# Side-chain replacements in a minibinder against UPF0301 protein IRY99_26835

The target was UPF0301 protein IRY99_26835 from Isosphaeraceae.

Target sequence: MKSLKGHLLIAAPSLLDPNFVRTVLLMLEHNEEGAAGIILNRPTDAEVTQIISQVFPDQEEFEWDKAIHLGGPVPGPLMVIHTMADLADQEILDGVYSCIDATKVQEIIRRRAEPSLIVANYAGWGPGQLEAEMEQDSWLTLPASVEHIFWSEAGDLWDGIVKQIHSARLAQLLGIRHFPADPSVN

Starting binder sequence: DEEVIREIGEELKKLQEDNQEYTYKSENIRVYARTRQEGDKLYLYIRLYILEGGKEMEYNFIDLLR

Predicted starting complex, target first:
């Protein structure tokens, strides 16, 4: 079985579970013990400023209008996805790291570092669970890119990726190699 | 529906001359295609509409036939 770590897990159009409908996740781990991921495209109304007392208990004057994303239904520590190797707990894909260590999270936030994604909670799968859901066609997959993680609009991400996957399949079925004048058309 | 689209692909390969057109219409799929010669190259332009989850989705392709 090939690991989906560093891949996107995309809710199929048929997946209607309110926790995951129209979501795109970045997979953080996937092995025989299970899987974990975070939703990329569910920003919340909460910003770093509103949780600053939890991040910096000894500092009262800090402002950053950086949105906090809902990463999934399972409670967990605040996590940052970022590109700074010196503040990494884990490398997710080449040049992209995660961290939950409180000191590292505080430093990333203190620097207002970009590009970054700040996530509360996560999604988890037990042993064999993700594989069973894949067999039921609940999920699509795609290798992740920094554009998916950091620079995509949350409202557009799912639709764009699903269309990209469907366009590629349609081209295959039609038996064509296509050269669109504007690649964004597909 | 995939077999229908595969069959359309086979029909599109039969277009070998400049300014040929192809149209396919069904309940869920509409295809419009046209060939255009540019110099010594023959291009196939395809516009495909598919009903997906109650919403019509548009896809566009360009293929080089020769």
């Amino acid at each position: 079985m090939k690991s989906l770590k560093g891949h996107l897990l995309i809710a199929a159009p048929s997946l209607l579970d309110p926790n995951f409908v129209r979501t795109v996740l970045l997979m953080l781990e996937h092995n025989e013990e299970g899987a974990a991921g975070i939703i990329l495209n569910r920003p919340t109304d909460a910003e770093v400023t509103q949780i600053i007392s939890q991040v910096f208990p000894d500092q009262e004057e800090f402002e950053w209008d950086k949105a906090i994303h809902l990463g999934g239904p399972v409670p967990g520590p605040l996590m940052v996805i970022h590109t700074m190797a010196d503040l990494a707990d884990q490398e997710i894909l080449d040049g992209v790291y995660s961290c939950i260590d409180a000191t590292k999270v505080q430093e990333i936030i203190r620097r207002r570092a970009e590009p970054s994604l700040i996530v509360a909670n996560y999604a988890g799968w037990g042993p064999g669970q993700l594989e069973a859901e894949m067999e039921q066609d609940s999920w699509l997959t795609l290798p992740a890119s920094v554009e998916h993680i950091f620079w995509s609009e949350a409202g557009d991400l799912w639709d764009g990726i699903v269309k990209q996957i469907h366009s590629a399949r349609l081209a295959q079925l039609l038996g064509i190699r296509h050269f669109p004048a504007d690649p964004s058309v597909n | 529906d995939e077999e229908v689209i595969r069959e359309i692909g086979e029909e599109l390969k039969k277009l070998q001359e400049d300014n040929q057109e192809y149209t396919y219409k069904s309940e869920n799929i509409r295809v419009y295609a046209r060939t255009r010669q540019e110099g010594d190259k023959l291009y196939l332009y395809i516009r495909l509409y598919i009903l997906e989850g109650g919403k019509e989705m548009e896809y566009n392709f360009i293929d080089l036939l020769r």

All structures were predicted, and every binding outcome was computed from their interfaces rather than measured.

## M57->W

Binder M57, on strand 4, only grazed target K163. Its replacement with tryptophan was predicted to stabilize the complex, and this design became the parent. W57 lay against target P13, W158, V162 and K163, suggesting that the broad indole covered a largely nonpolar patch that methionine had left open.

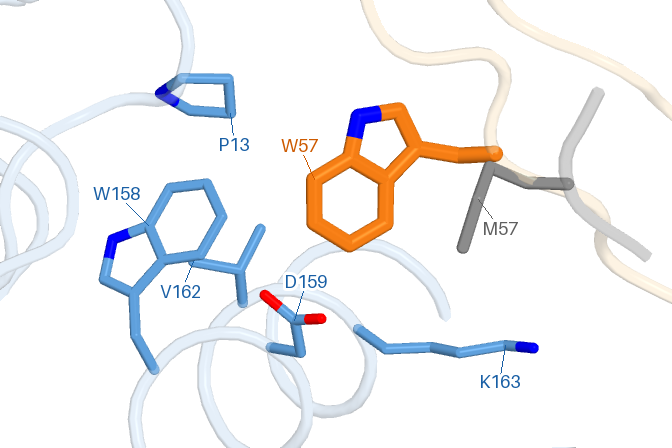
M57->W, with the old side chain in gray, the new one in orange, and target P13, W158, D159, V162 and K163 in blue. Each close-up shows one of several predicted models, with close polar atoms joined by dashes; some don't hold up in repeat predictions, and the text doesn't count them.

## W57->F and D63->N

On strand 4, binder W57 touched target P13, W158, V162 and K163, while D63 touched target I176 and hydrogen-bonded to the R177 backbone. With both replaced, the design ranked lower than the parent. F57 no longer reached K163, and N63 kept I176 but lost the hydrogen bond. Either loss could have contributed.

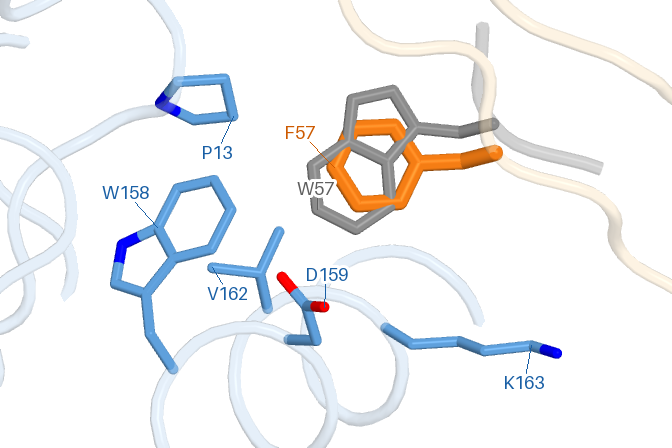
W57->F beside target P13, W158, D159, V162 and K163.

## G9->R

Binder G9, in helix 1, made marginal contact with target L174. Arginine left computed binding about the same, and the parent was retained. R9 rested on L174, but binder I62 lost contact with target F179, so gains and losses may have balanced.

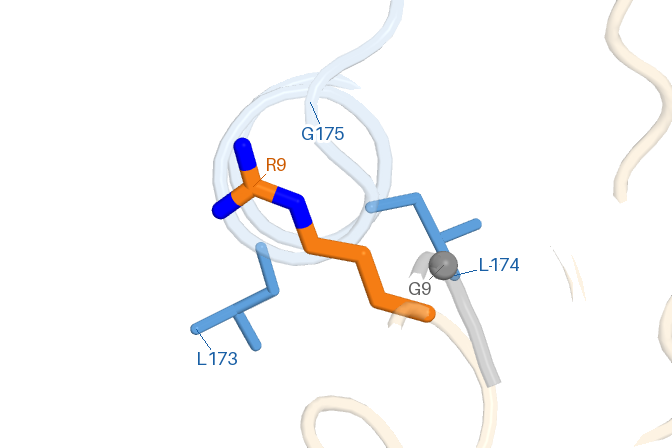
G9->R near target L173, L174 and G175.

## L64->M and L65->N

Near the binder's C terminus, L64 made a backbone hydrogen bond to target R177, which binder L65 only brushed. The double replacement ranked level with the parent and was not kept. M64 skimmed target H178 and N65 had no steady partner, suggesting that neither leucine side chain contributed much.

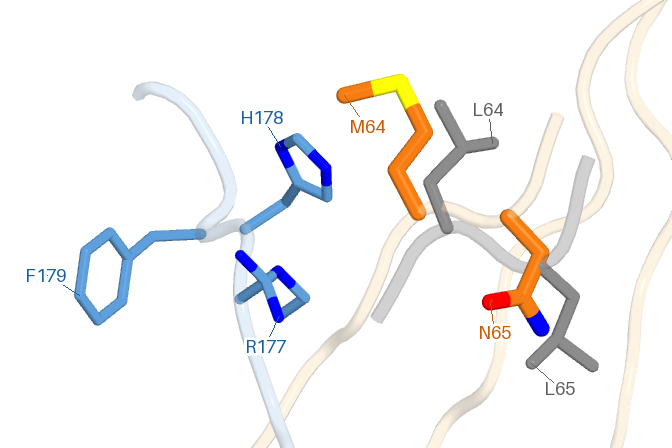
L64->M and L65->N with target R177, H178 and F179.

## I8->Y and Y43->Q

Binder I8, in helix 1, lightly touched target L174, and Y43, on strand 3, leaned on target F179. Replacing both was predicted neither to stabilize nor to destabilize the complex, and the parent stood. Y8 still scarcely reached L174, while Q43 made no lasting target contact, so the ring at 43 appeared dispensable.

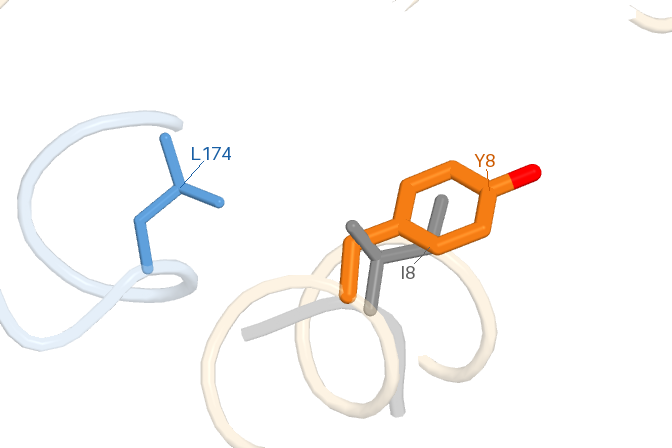
I8->Y next to target L174.

## Y43->F and Y59->Q

Binder Y43 contacted target F179, and Y59, on strand 4, lay along target helix residues K163, H166, S167 and L170. Computed binding went down with this pair. F43 lost F179. Q59 hydrogen-bonded to the K163 backbone but lost H166, and binder E58 gave up its backbone hydrogen bond to K163. Since losing the contact at 43 had been tolerated before, removal of the ring at 59 was the likelier cause.

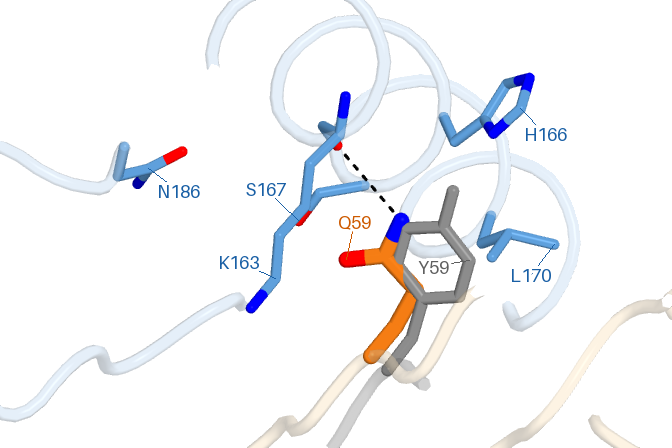
Y59->Q with target K163, H166, S167, L170 and N186.

## I46->F and F61->K

Binder I46, on strand 3, touched target I176, while F61, on strand 4, sat among target L170, A171, L174 and I176. This design ranked far lower than the parent. The binder shifted on the target, with F46 meeting L174 and F179. K61 left L170, A171 and L174, lying against target I176, H178 and F179 and hydrogen-bonding to the H178 backbone. A charged side chain probably suited the hydrophobic cluster poorly, although added bulk at 46 may also have mattered.

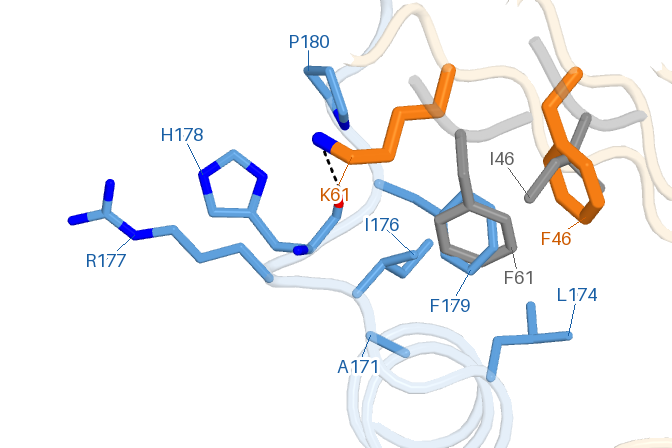
F61->K and I46->F with target A171, L174 and I176 through P180.

## I5->F and D63->E

In helix 1, binder I5 contacted target L170, L173 and L174; binder D63 engaged target I176 and the R177 backbone. The replacements made little difference to computed binding and were dropped. Both new residues kept the same partners, consistent with each preserving the nonpolar or acidic character of its predecessor.

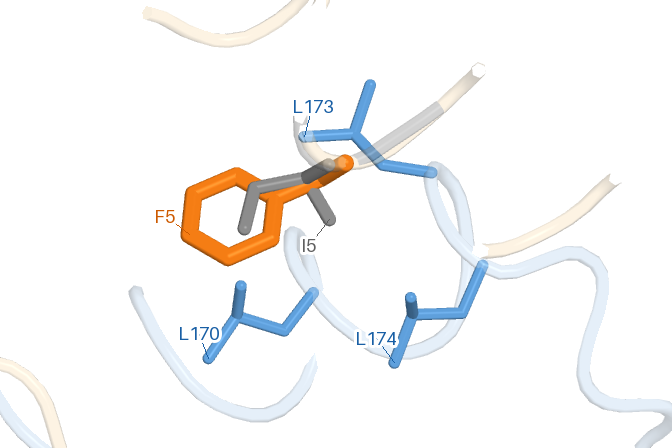
I5->F against target L170, L173 and L174.

## D63->M and L64->Y

Binder D63 touched target I176, and both D63 and the backbone of binder L64 hydrogen-bonded to target R177. The design ranked about even with the parent, which was kept. M63 retained I176, Y64 only grazed R177, and both hydrogen bonds disappeared. Those bonds therefore seemed expendable, pointing to W57->F as the likelier liability when it was paired with D63->N.

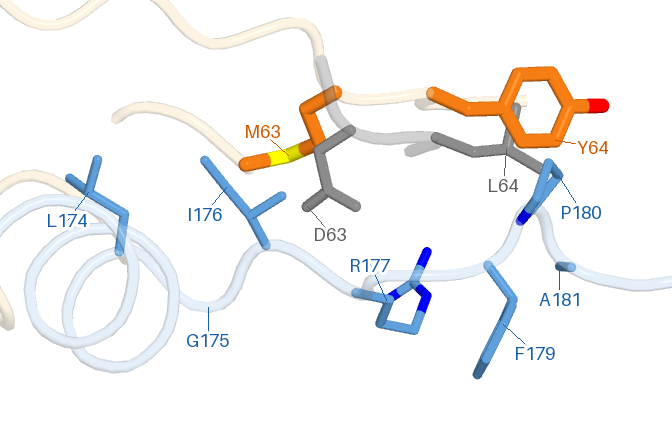
D63->M and L64->Y with target L174 through R177 and F179 through A181.

## I46->W

Binder I46 rested against target I176. Tryptophan here, as the sole replacement, was predicted to destabilize the complex. W46 reached target L174 as well as I176, while binder I62 lost target F179. The indole may have crowded its neighbors, though the contacts alone did not establish why it fared worse.

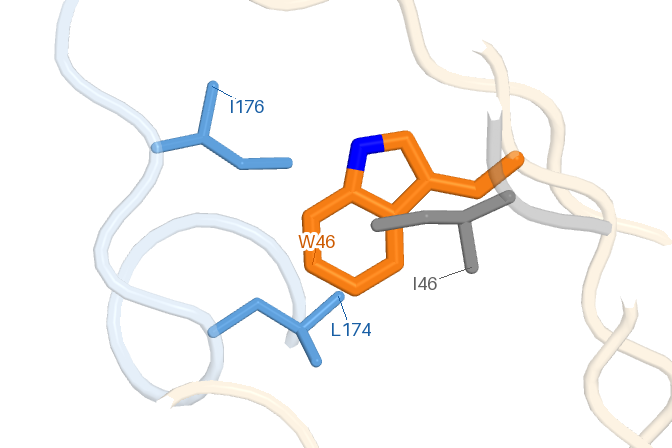
I46->W beside target L174 and I176.

## R6->M and L64->I

Binder R6, in helix 1, held its positive charge near target R169, and binder L64 made a backbone hydrogen bond to target R177. Computed binding held steady after their replacement, so the parent remained. M6 met target L173, and I64 hardly touched R177. Removing the apparent repulsion brought no net benefit, perhaps because solvent already screened it.

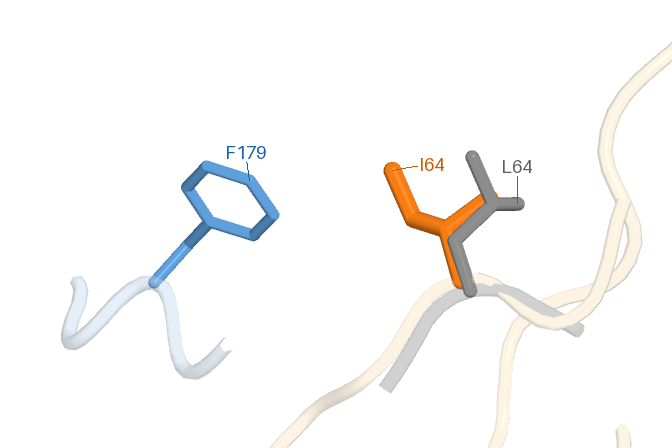
L64->I near target F179.

## E52->L and D63->V

Binder E52, on strand 3, contacted target P13, while D63 contacted target I176 and the R177 backbone. This pair ranked alongside the parent and was not carried forward. L52 kept P13, and V63 kept I176 without the hydrogen bond to R177. Neither acidic group appeared essential.

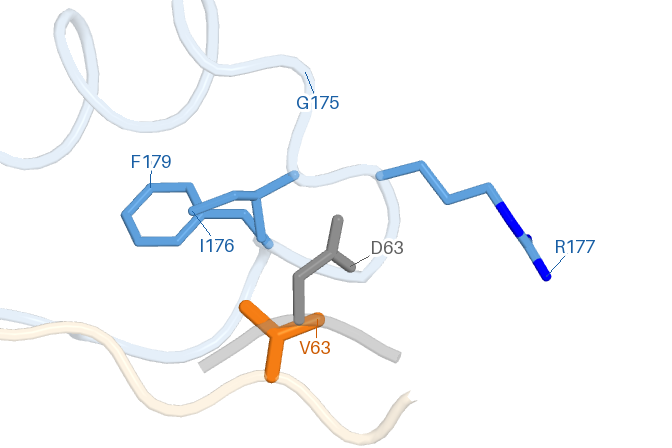
D63->V with target G175, I176, R177 and F179.

## I46->K and L64->V

Binder I46 touched target I176, and the binder's L64 backbone hydrogen-bonded to target R177. The predicted stability of the complex was essentially unchanged by these replacements, and the parent stayed. K46 still touched I176, and V64 met target F179. Lysine's slender, flexible chain may have fitted where a bulky ring was unfavorable.

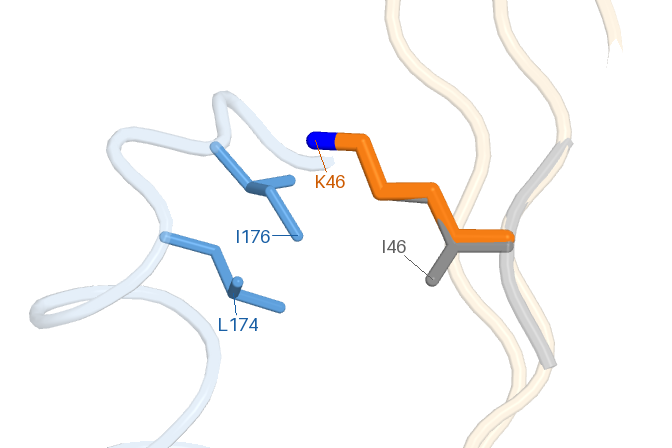
I46->K beside target L174 and I176.

## E52->L and Y59->F

Binder E52 touched target P13, and Y59 lay along target K163, H166, S167 and L170. Computed binding went up, and the design became the parent, carrying both replacements along with W57. L52 now spanned target P13 and H166, while F59 kept the tyrosine's partners. Shedding a carboxylate and a hydroxyl plausibly made this surface easier to bury. E52->L had brought no gain alongside D63->V, but neither replacement was tested alone, so the credit could not be divided.

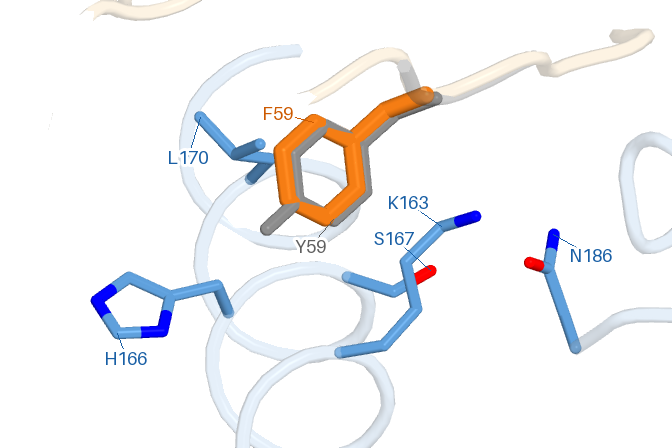
Y59->F with target K163, H166, S167, L170 and N186.

## I5->Y and G53->F

Binder I5 contacted target L170, L173 and L174, and G53, in a binder loop, skimmed target P13 and S14. Computed binding fell sharply relative to the new parent. Y5 lost L174, and F53 settled on P13 while binder L52 lost that contact. Because phenylalanine had been tolerated at 5, ring size alone was an unlikely explanation. A hydroxyl among leucines, strain from replacing a loop glycine, or both could have been responsible.

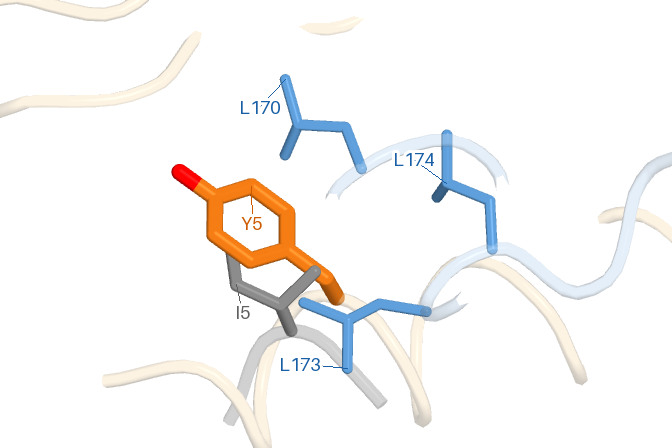
I5->Y against target L170, L173 and L174.

## G9->R and I50->V

Binder G9 scarcely reached target L174, while I50, on strand 3, rested on target L170. The design ranked about the same as the parent and was set aside. R9 touched target L174 and G175 and hydrogen-bonded to the L174 backbone. However, binder K13 lost its hydrogen bond to the G175 backbone, and the shorter V50 only brushed L170, so the changes may have offset one another.

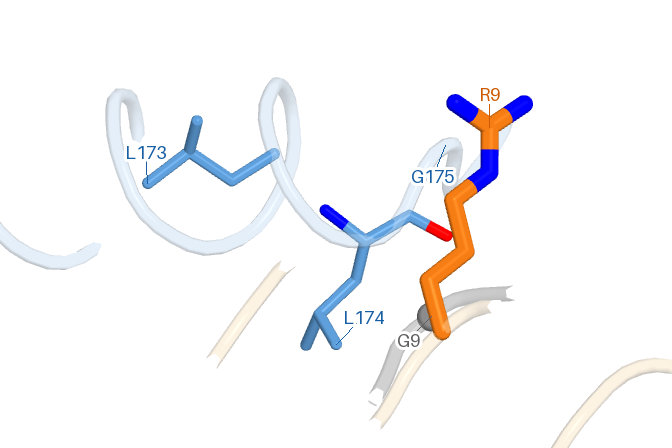
G9->R with target L173, L174 and G175.

## M57->W, E52->L and Y59->F together

The best design combined these replacements. It ranked far higher than the starting binder, and its interface was predicted with confidence.

Final binder sequence: DEEVIREIGEELKKLQEDNQEYTYKSENIRVYARTRQEGDKLYLYIRLYILLGGKEWEFNFIDLLR

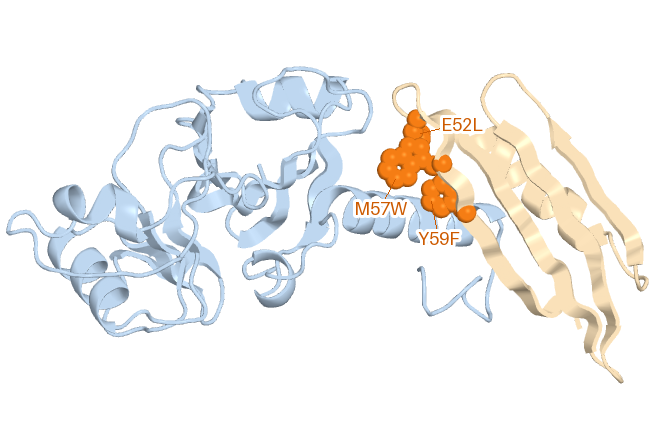
The final complex, with the target in pale blue, the binder in pale orange and side chains that differ from the start as orange spheres.

## What the predictions favored

The predictions favored a row of aromatic side chains on binder strand 4. Tryptophan at 57 covered target W158, V162 and K163, and was the only replacement to improve the ranking by itself. Phenylalanine at 59 followed the target helix from K163 to L170, accompanied by leucine at 52 against target P13 and H166. F61 occupied the cluster of target L170, A171, L174 and I176. Binder I5, I46, L48 and I50 supplied the surrounding aliphatic packing.

Tryptophan at binder position 46 was disfavored. Paired replacements also argued, less conclusively, against a smaller ring at 57, glutamine at 59, lysine at 61, and tyrosine at 5 combined with a bulky residue at 53. Replacements at binder positions 6, 8, 9, 43 and 63 through 65 brought no predicted gain in the designs tried. Overall, computed binding appeared to depend more on well-fitted nonpolar cover of the target's helical surface than on peripheral hydrogen bonds or charges.